How does a small protein hold on to a helical surface that is oily along its middle and charged around its edges? Greasy side chains must cover the oily part, yet any charge that lands beside a like charge, or gets buried without a partner, costs something. That is the problem posed by this target, a cyclic nucleotide-binding domain-containing protein from Myxococcota. The binder is a three-helix miniprotein of 83 residues.

Everything here is computed, not measured: a model predicts the structure of each complex, and each edit is judged by how its predicted interface compares with the baseline's.

Target sequence: MENLERVVKAHPFAADLPQEHLSVLACCARNVRRPTGEFLFKEGNEAGRFYLIRKGRVALEVHVPGRGAIQVESVGAGGVLGFSWLFPEHRWTLDARAMESVVALEFDATCLLPKMDQDPALGYALIKPLTRELYKRLSRVRLSRLDVYGDGKAGAP
Starting binder: DKLKEKLEELLMIIDDLMKFLEPEERKKGGEPKPDPKKWAKKARRKIKKFIKKNGDVTDEEIKELVELLKKFIKEALKIIKAN

Modelled complex:
Amino acid sequence: MENLERVVKAHPFAADLPQEHLSVLACCARNVRRPTGEFLFKEGNEAGRFYLIRKGRVALEVHVPGRGAIQVESVGAGGVLGFSWLFPEHRWTLDARAMESVVALEFDATCLLPKMDQDPALGYALIKPLTRELYKRLSRVRLSRLDVYGDGKAGAP
Amino acid sequence: DKLKEKLEELLMIIDDLMKFLEPEERKKGGEPKPDPKKWAKKARRKIKKFIKKNGDVTDEEIKELVELLKKFIKEALKIIKAN
Repeated sequence: MENLERVVKAHPFAADLPQEHLSVLACCARNVRRPTGEFLFKEGNEAGRFYLIRKGRVALEVHVPGRGAIQVESVGAGGVLGFSWLFPEHRWTLDARAMESVVALEFDATCLLPKMDQDPALGYALIKPLTRELYKRLSRVRLSRLDVYGDGKAGAP
Repeated sequence: DKLKEKLEELLMIIDDLMKFLEPEERKKGGEPKPDPKKWAKKARRKIKKFIKKNGDVTDEEIKELVELLKKFIKEALKIIKAN
């Protein structure tokens, strides 16, 4: 039998969690694989899961009519994918596609949310690193805005 | 000590996030404008209180902080369209 607690603890998101919280996370988790090109989630679907990326890289894509899928960000090993699972009626606003073979821990929000409600210490233990991951995402967006200056209509006319 | 340091780090993260979420202008139309600053301010006050108590807080106080942070994240997600 695989020990998912050990696998969860190895991921940076969960590295500082005490054993009782790791056990709860592991109960709501499974290890999944996605071959190159397959989706972890798609825009419009219910946001009922999140992922801790163990190996590989996932592209976050928006579909633009007439242009197809545009990659807006990517998440590699050690990263966290998905915030909207905290809110049961939310839906994904981007596609998440494997850019290479991906190994990830997949967590079921319908399993985890009630446990967080019943145990406020668990809720805090998860909310803190999620807030940190949101900050990392925003920092990349700010840096990406600085890179936009190099776009400069270089093919104009 | 460890708890105090973690709470101070979270406070810094919230303050940095608020800089990205500065409201520009009121949206035209009838729909309410997202207001993550409201929830961030409430969370900041509670975090500072927890720091003064050196982390000696009840389960109910922790639950309240968690709910404030969830509301902050919810409002921030509306602004930045993050998954």

On the target, Leu134 and Leu138 belong to the oily part, Lys128 and Arg137 supply positive charge, and Asp117 and Glu89 supply negative charge. The starting binder has no dependable predicted placement on this surface, and it serves as the first baseline.

## Trial 1: Leu17 and Leu65

Problem: Leu17 sits in the binder's first helix and Leu65 in its third. What happens with glutamine in place of Leu17 and glutamic acid in place of Leu65?

Solution: The pair is predicted to be harmful, so the baseline stays. Neither version docks reliably, so there are no contacts to compare. One inference is that both edits give up oily surface that a helical binder can use for its own core or for the target.

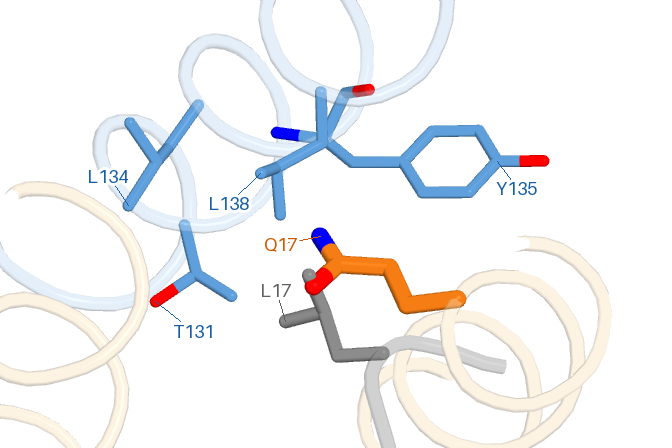
Glutamine (orange) in place of the binder's Leu17 (gray), near target residues Thr131, Leu134, Tyr135 and Leu138 (blue). Dashes in these pictures mark polar contacts in a single prediction; the text goes by what most predictions agree on, which may be fewer bonds.

## Trial 2: Asp16 and Leu65

Problem: Now try phenylalanine in place of Asp16, on helix 1, and methionine in place of Leu65. Does more greasy bulk help?

Solution: Harmful again, by prediction, and the baseline is unchanged. Without a settled pose, the contacts cannot say why. Losing the negative charge at 16 may matter, since methionine is a mild change from leucine, but the trial does not separate the two.

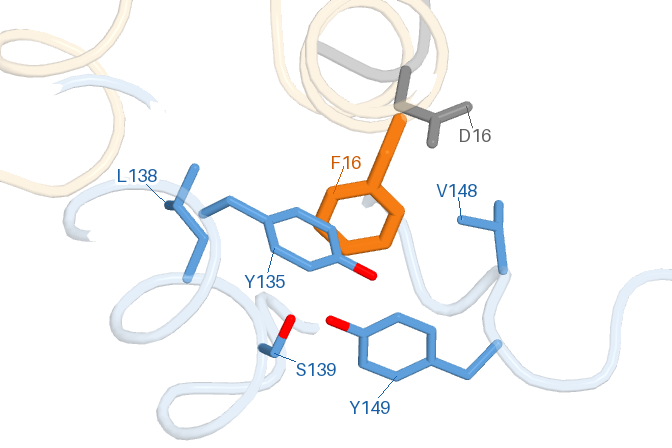
Phenylalanine in place of the binder's Asp16, with target residues Tyr135, Leu138, Ser139, Val148 and Tyr149.

## Trial 3: Ile47 and Ala82

Problem: Leucine in place of Ile47, on helix 2, is a swap between isomers. Isoleucine in place of Ala82, in the tail after helix 3, adds bulk. Do they matter?

Solution: Together they are predicted to be harmless, and the baseline is kept. Both edits preserve oily character, which plausibly explains the small effect, though no firm contacts exist to confirm it.

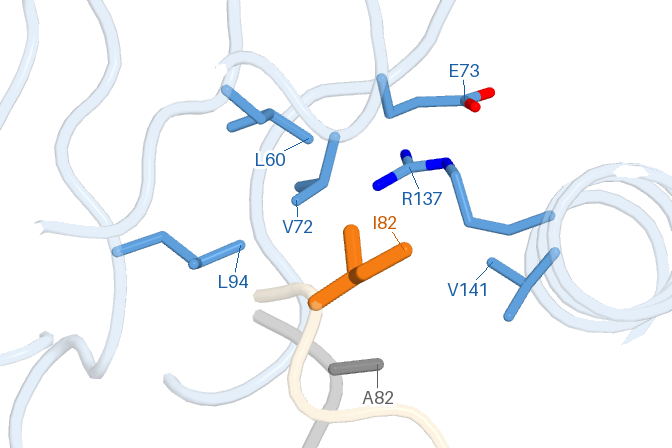
Isoleucine in place of the binder's Ala82, with target residues Leu60, Leu94, Arg137 and Val141 among those drawn.

## Trial 4: Asp16 and Ile73

Problem: Asparagine in place of Asp16 keeps the size but removes the charge. Phenylalanine in place of Ile73, on helix 3, enlarges an oily side chain. What does the pair do?

Solution: It is predicted to be harmful, and the baseline holds. This is a second neutral residue at 16 in a losing pair, which fits a useful negative charge there. The larger ring at 73 could equally be at fault, and the pose is too uncertain to decide.

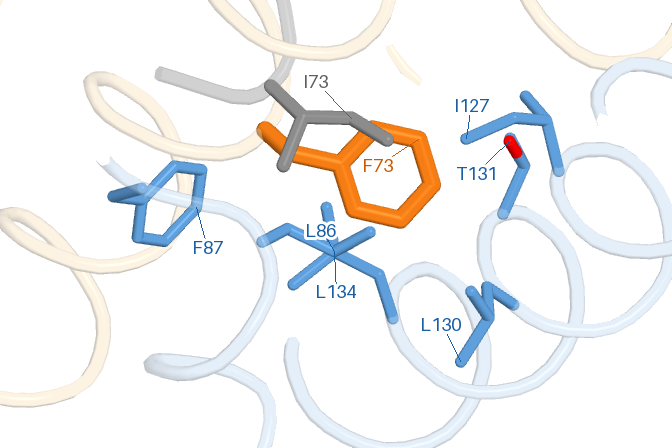
Phenylalanine in place of the binder's Ile73, with target residues Leu86, Phe87, Ile127 and Leu134 among those drawn.

## Trial 5: Lys63 and Lys74

Problem: Both lysines lie on helix 3. What if valine stands in place of Lys63 and glutamic acid in place of Lys74?

Solution: The prediction is harmful, and neither edit is carried forward. The pair removes two positive charges and adds a negative one, which may cost attraction to acidic parts of the target. No reliable contacts are available to test that.

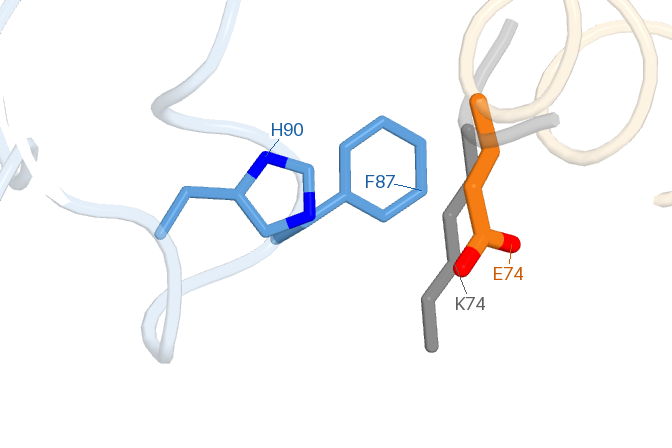
Glutamic acid in place of the binder's Lys74, with target residues Phe87 and His90.

## Trial 6: Leu17 and Lys70

Problem: Consider glutamic acid in place of Leu17 and glutamic acid in place of Lys70, on helix 3. Can these positions accept negative charge?

Solution: Apparently not as a pair: it is predicted to be harmful, and the baseline remains. Position 17 again loses its oily side chain, a likely contributor, while position 70 has its charge reversed. The pose stays unresolved either way.

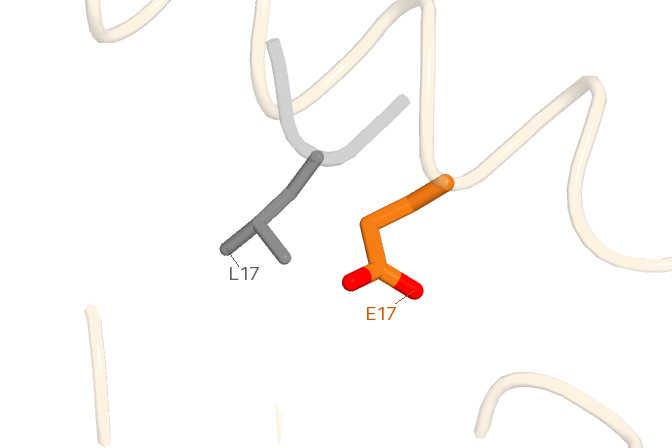
Glutamic acid in place of the binder's Leu17, with the old binder laid onto the new pose and no target residue close enough to be drawn.

## Trial 7: Glu67 and Leu69

Problem: Two aromatic residues go onto helix 3, tyrosine in place of Glu67 and phenylalanine in place of Leu69. Is extra ring surface worth having?

Solution: It is predicted to be harmless, and the baseline is not replaced. Phenylalanine keeps position 69 oily, which may be why it is tolerated. With no trustworthy docking, the contacts add nothing further.

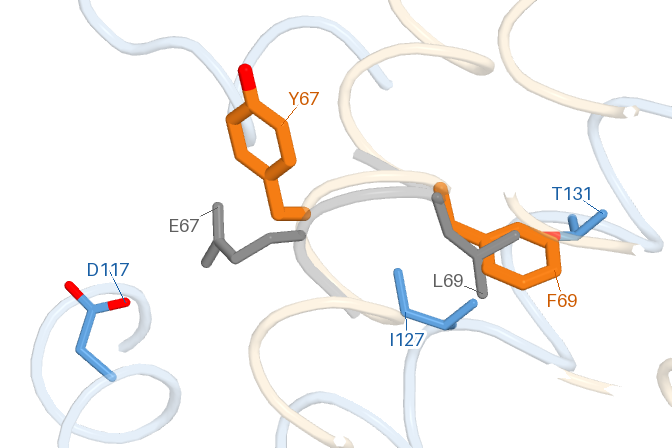
Phenylalanine in place of the binder's Leu69 and tyrosine in place of its Glu67, with target residues Asp117, Ile127 and Thr131.

## Trial 8: Leu10 and Ile73

Problem: What follows from glutamine in place of Leu10, on helix 1, and glutamine in place of Ile73, on helix 3?

Solution: A harmful effect is predicted, and the baseline survives. Two oily side chains become polar at once, and the lost greasy surface is the simplest inference. There are no settled contacts to show which position matters more.

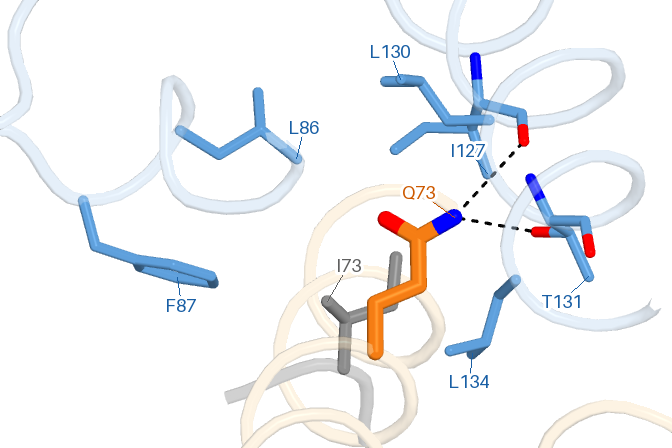
Glutamine in place of the binder's Ile73, with target residues Leu86, Phe87, Ile127 and Leu134 among those drawn.

## Trial 9: Glu9 and Leu10

Problem: Aspartic acid in place of Glu9 shortens an acid on helix 1. Phenylalanine in place of Leu10 puts a ring beside it. What changes?

Solution: The pair is predicted to be helpful and becomes the new baseline. A dependable pose now appears, in which Phe10 rests against the target's Tyr124, Lys128 and Thr131, while Asp9 makes no lasting contact. The broad ring probably suits Tyr124, although the edits were not tested apart.

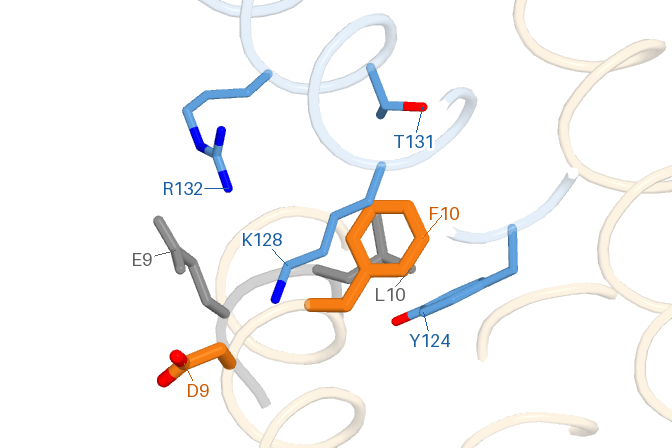
Phenylalanine in place of the binder's Leu10 and aspartic acid in place of its Glu9, with target residues Tyr124, Lys128, Thr131 and Arg132.

## Trial 10: Leu77 and Ile80

Problem: Near the end of helix 3, put alanine in place of Leu77 and glutamine in place of Ile80. How much do these side chains carry?

Solution: A great deal, it seems: the pair is predicted to be severely harmful, and the baseline stays. Before the edits, Leu77 touches the target's Phe83, and Ile80 covers Leu134 and Leu138. Afterwards the dependable pose is gone, plausibly because oily surface is lost at both places.

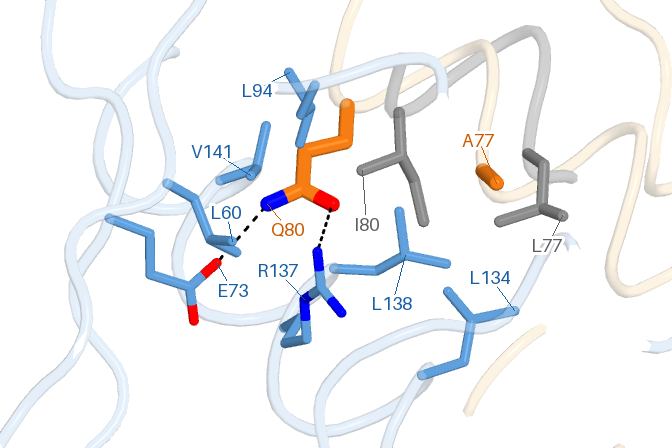
Glutamine in place of the binder's Ile80 and alanine in place of its Leu77, with target residues Leu94, Leu134, Leu138 and Val141 among those drawn.

## Trial 11: Lys6 and Lys70

Problem: Serine in place of Lys6, on helix 1, trades a charge for a small hydroxyl. Arginine in place of Lys70 keeps the charge. What is the result?

Solution: Strongly helpful, by prediction, and both edits join the baseline. Lys6 offers only a backbone hydrogen bond to the target's Lys128; Ser6 has backbone and side-chain hydrogen bonds to Tyr124 and Lys128. Lys70 lies against Phe87, whereas Arg70 pairs with Asp117 and bonds to the backbone of Leu86. Removing a positive charge near Lys128 likely helps, but credit remains shared.

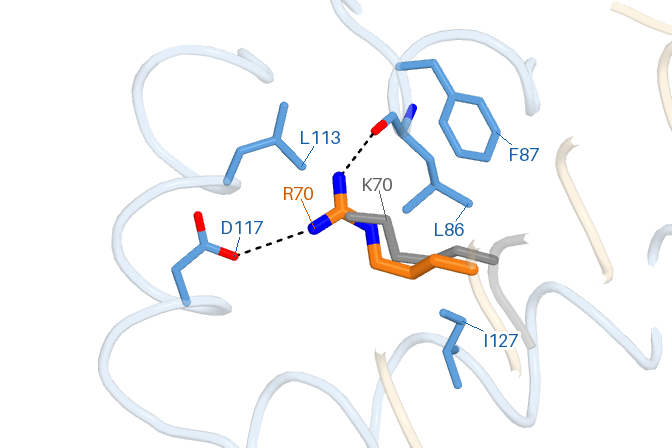
Arginine in place of the binder's Lys70, with target residues Leu86, Phe87, Leu113, Asp117 and Ile127.

## Trial 12: Leu21 and Lys63

Problem: Does it matter if methionine stands in place of Leu21, on helix 1, and glycine in place of Lys63, on helix 3?

Solution: The pair is predicted to be harmless and is not adopted. Leu21 touches the target's Leu138 and Lys63 touches Pro120; Met21 loses its contact and Gly63 keeps only a trace. Elsewhere, Arg70 loses its salt bridge to Asp117, but Ile80 reaches Val141. Such gains and losses may roughly cancel.

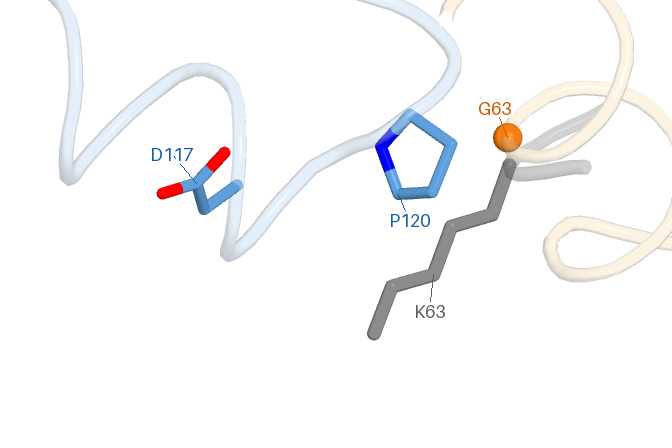
Glycine in place of the binder's Lys63, with target residues Asp117 and Pro120.

## Trial 13: Leu17 and Asn83

Problem: Take isoleucine in place of Leu17 and glutamine in place of Asn83, the binder's last residue. Can such conservative edits shift anything?

Solution: They are predicted to be helpful, and the baseline now includes both. Ile17 keeps Tyr135 but gives up Leu134 and Leu138. Gln83 keeps its backbone pairing with the target's Phe83 and Ser84, loses Trp92, and gains a hydrogen bond to Arg137. Phe72 also picks up Thr131 and Leu134, while Arg70 loses its salt bridge. The contacts alone do not clearly explain the gain.

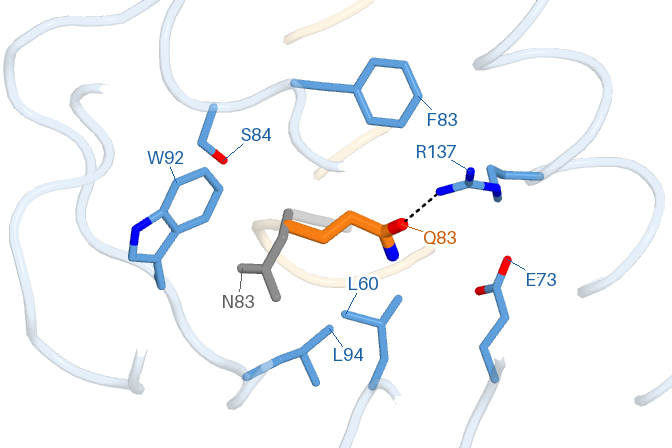
Glutamine in place of the binder's Asn83, with target residues Phe83, Ser84, Trp92, Leu94 and Arg137 among those drawn.

## Trial 14: Pro23 and Ile80

Problem: Glutamic acid in place of Pro23 adds charge in the loop after helix 1. Phenylalanine in place of Ile80 adds bulk. Do they pay?

Solution: They are predicted to be harmless, so the baseline does not move. Pro23 touches nothing lasting, while Glu23 forms a salt bridge with the target's Arg142. Phe80 keeps its oily neighbors and adds Leu134. Lost contacts from Phe72, Leu77 and Ala82 may offset this.

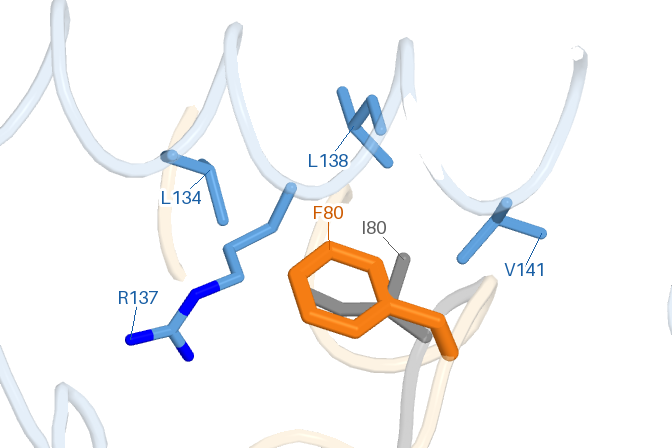
Phenylalanine in place of the binder's Ile80, with target residues Leu134, Arg137, Leu138 and Val141.

## Trial 15: Lys37 and Ala82

Problem: What do isoleucine in place of Lys37, on helix 2, and isoleucine in place of Ala82 do to this baseline?

Solution: Harmless, says the prediction, and neither is kept. Position 37 has no lasting target contact before or after. Ala82 pairs its backbone with the target's Thr93; Ile82 gives that up and lies against Leu134, Leu138 and Val141. Oily contact perhaps compensates for the lost hydrogen bonds.

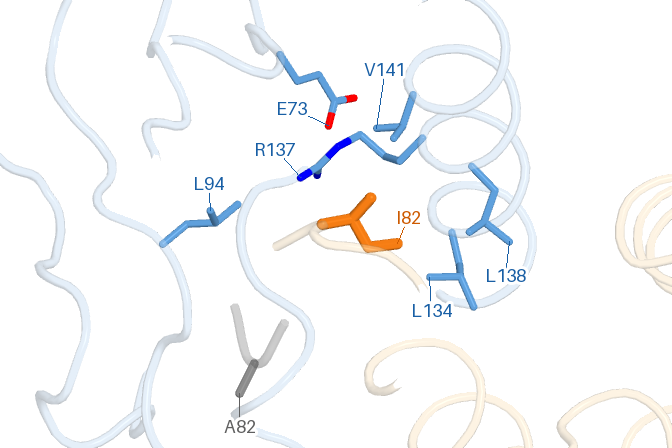
Isoleucine in place of the binder's Ala82, with the old binder laid onto the new pose and target residues Leu94, Leu134, Leu138 and Val141 among those drawn.

## Trial 16: Pro36 and Ile73

Problem: Alanine in place of Pro36 alters the second helix, and phenylalanine in place of Ile73 returns. How does the pair fare with a settled pose?

Solution: It is predicted to be harmless, leaving the baseline as it was. Position 36 stays clear of the target. Ile73 already covers Leu86, Phe87, Ile127 and Leu134; Phe73 keeps these and adds Phe83, Leu130 and Thr131. Contacts lost by Val66 and Phe72 may balance the larger ring.

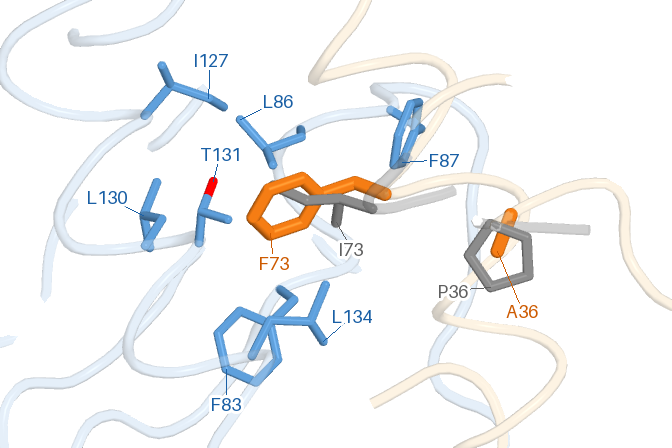
Phenylalanine in place of the binder's Ile73 and alanine in place of its Pro36, with target residues Phe83, Leu86, Phe87, Ile127 and Leu134 among those drawn.

## Trial 17: Leu77 and Ile80

Problem: Histidine in place of Leu77 brings a polar ring, alongside phenylalanine in place of Ile80. Is this a fair exchange?

Solution: No: the pair is predicted to be harmful, and the baseline stands. Leu77 covers the target's Phe83, Ser84 and Phe87; His77 keeps Phe87 and gains a hydrogen bond to Ser84, but loses Phe83. Phe80 gives up Arg137 and Val141. Since phenylalanine at 80 is harmless in another pair, histidine is the likelier burden, though this is not isolated.

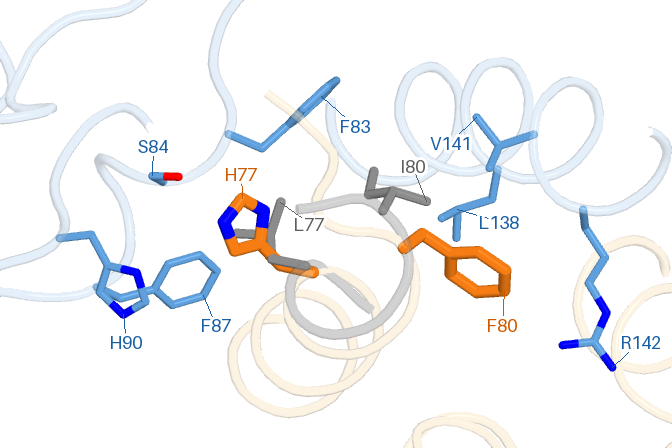
Phenylalanine in place of the binder's Ile80 and histidine in place of its Leu77, with target residues Phe83, Ser84, Phe87, Leu138 and Val141 among those drawn.

## What this target wants

The overall best is the design from trial 13, which carries Ser6, Asp9, Phe10, Ile17, Arg70 and Gln83. It is predicted to be far better than the start; whether it binds in reality is unknown.

Best binder: DKLKESLEDFLMIIDDIMKFLEPEERKKGGEPKPDPKKWAKKARRKIKKFIKKNGDVTDEEIKELVELLRKFIKEALKIIKAQ

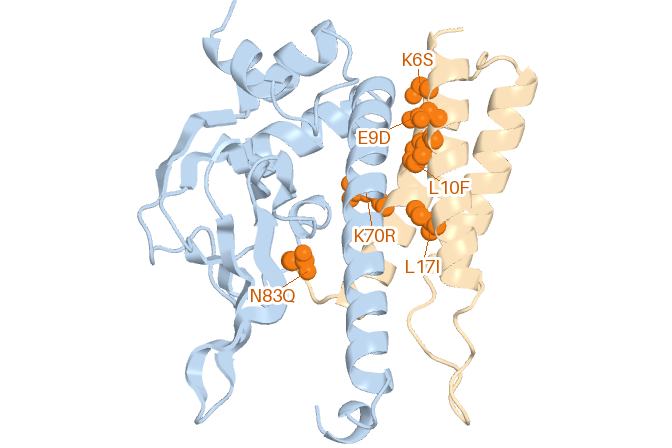
The whole final complex, with the target in pale blue, the binder in pale orange, and the side chains that differ from the start as orange spheres.

The predictions favor a binder that lays two helices on the target and finishes with its tail. On helix 1, position 6 suits a small hydroxyl beside Tyr124 and Lys128, position 9 an acid facing Lys128 and Arg132, and position 10 an aromatic ring. Position 17 appears to want an oily side chain, since glutamine and glutamic acid there both belong to harmful pairs. Keeping Asp16 also looks prudent.

On helix 3, positions 73, 77 and 80 cover the oily surface. Leucine is the safest choice at 77; isoleucine serves at 73 and 80, where phenylalanine gives mixed results. Positive charge is favored at 70 and 74, where Lys74 pairs with Glu89. In the tail, position 82 tolerates alanine or isoleucine, and glutamine at 83 reaches Arg137.

What to avoid, then, is polar or shortened side chains on the oily face, and negative charge at 70 or 74. Most of these lessons come from paired edits, so each remains a well-founded guess until its edit is tested alone.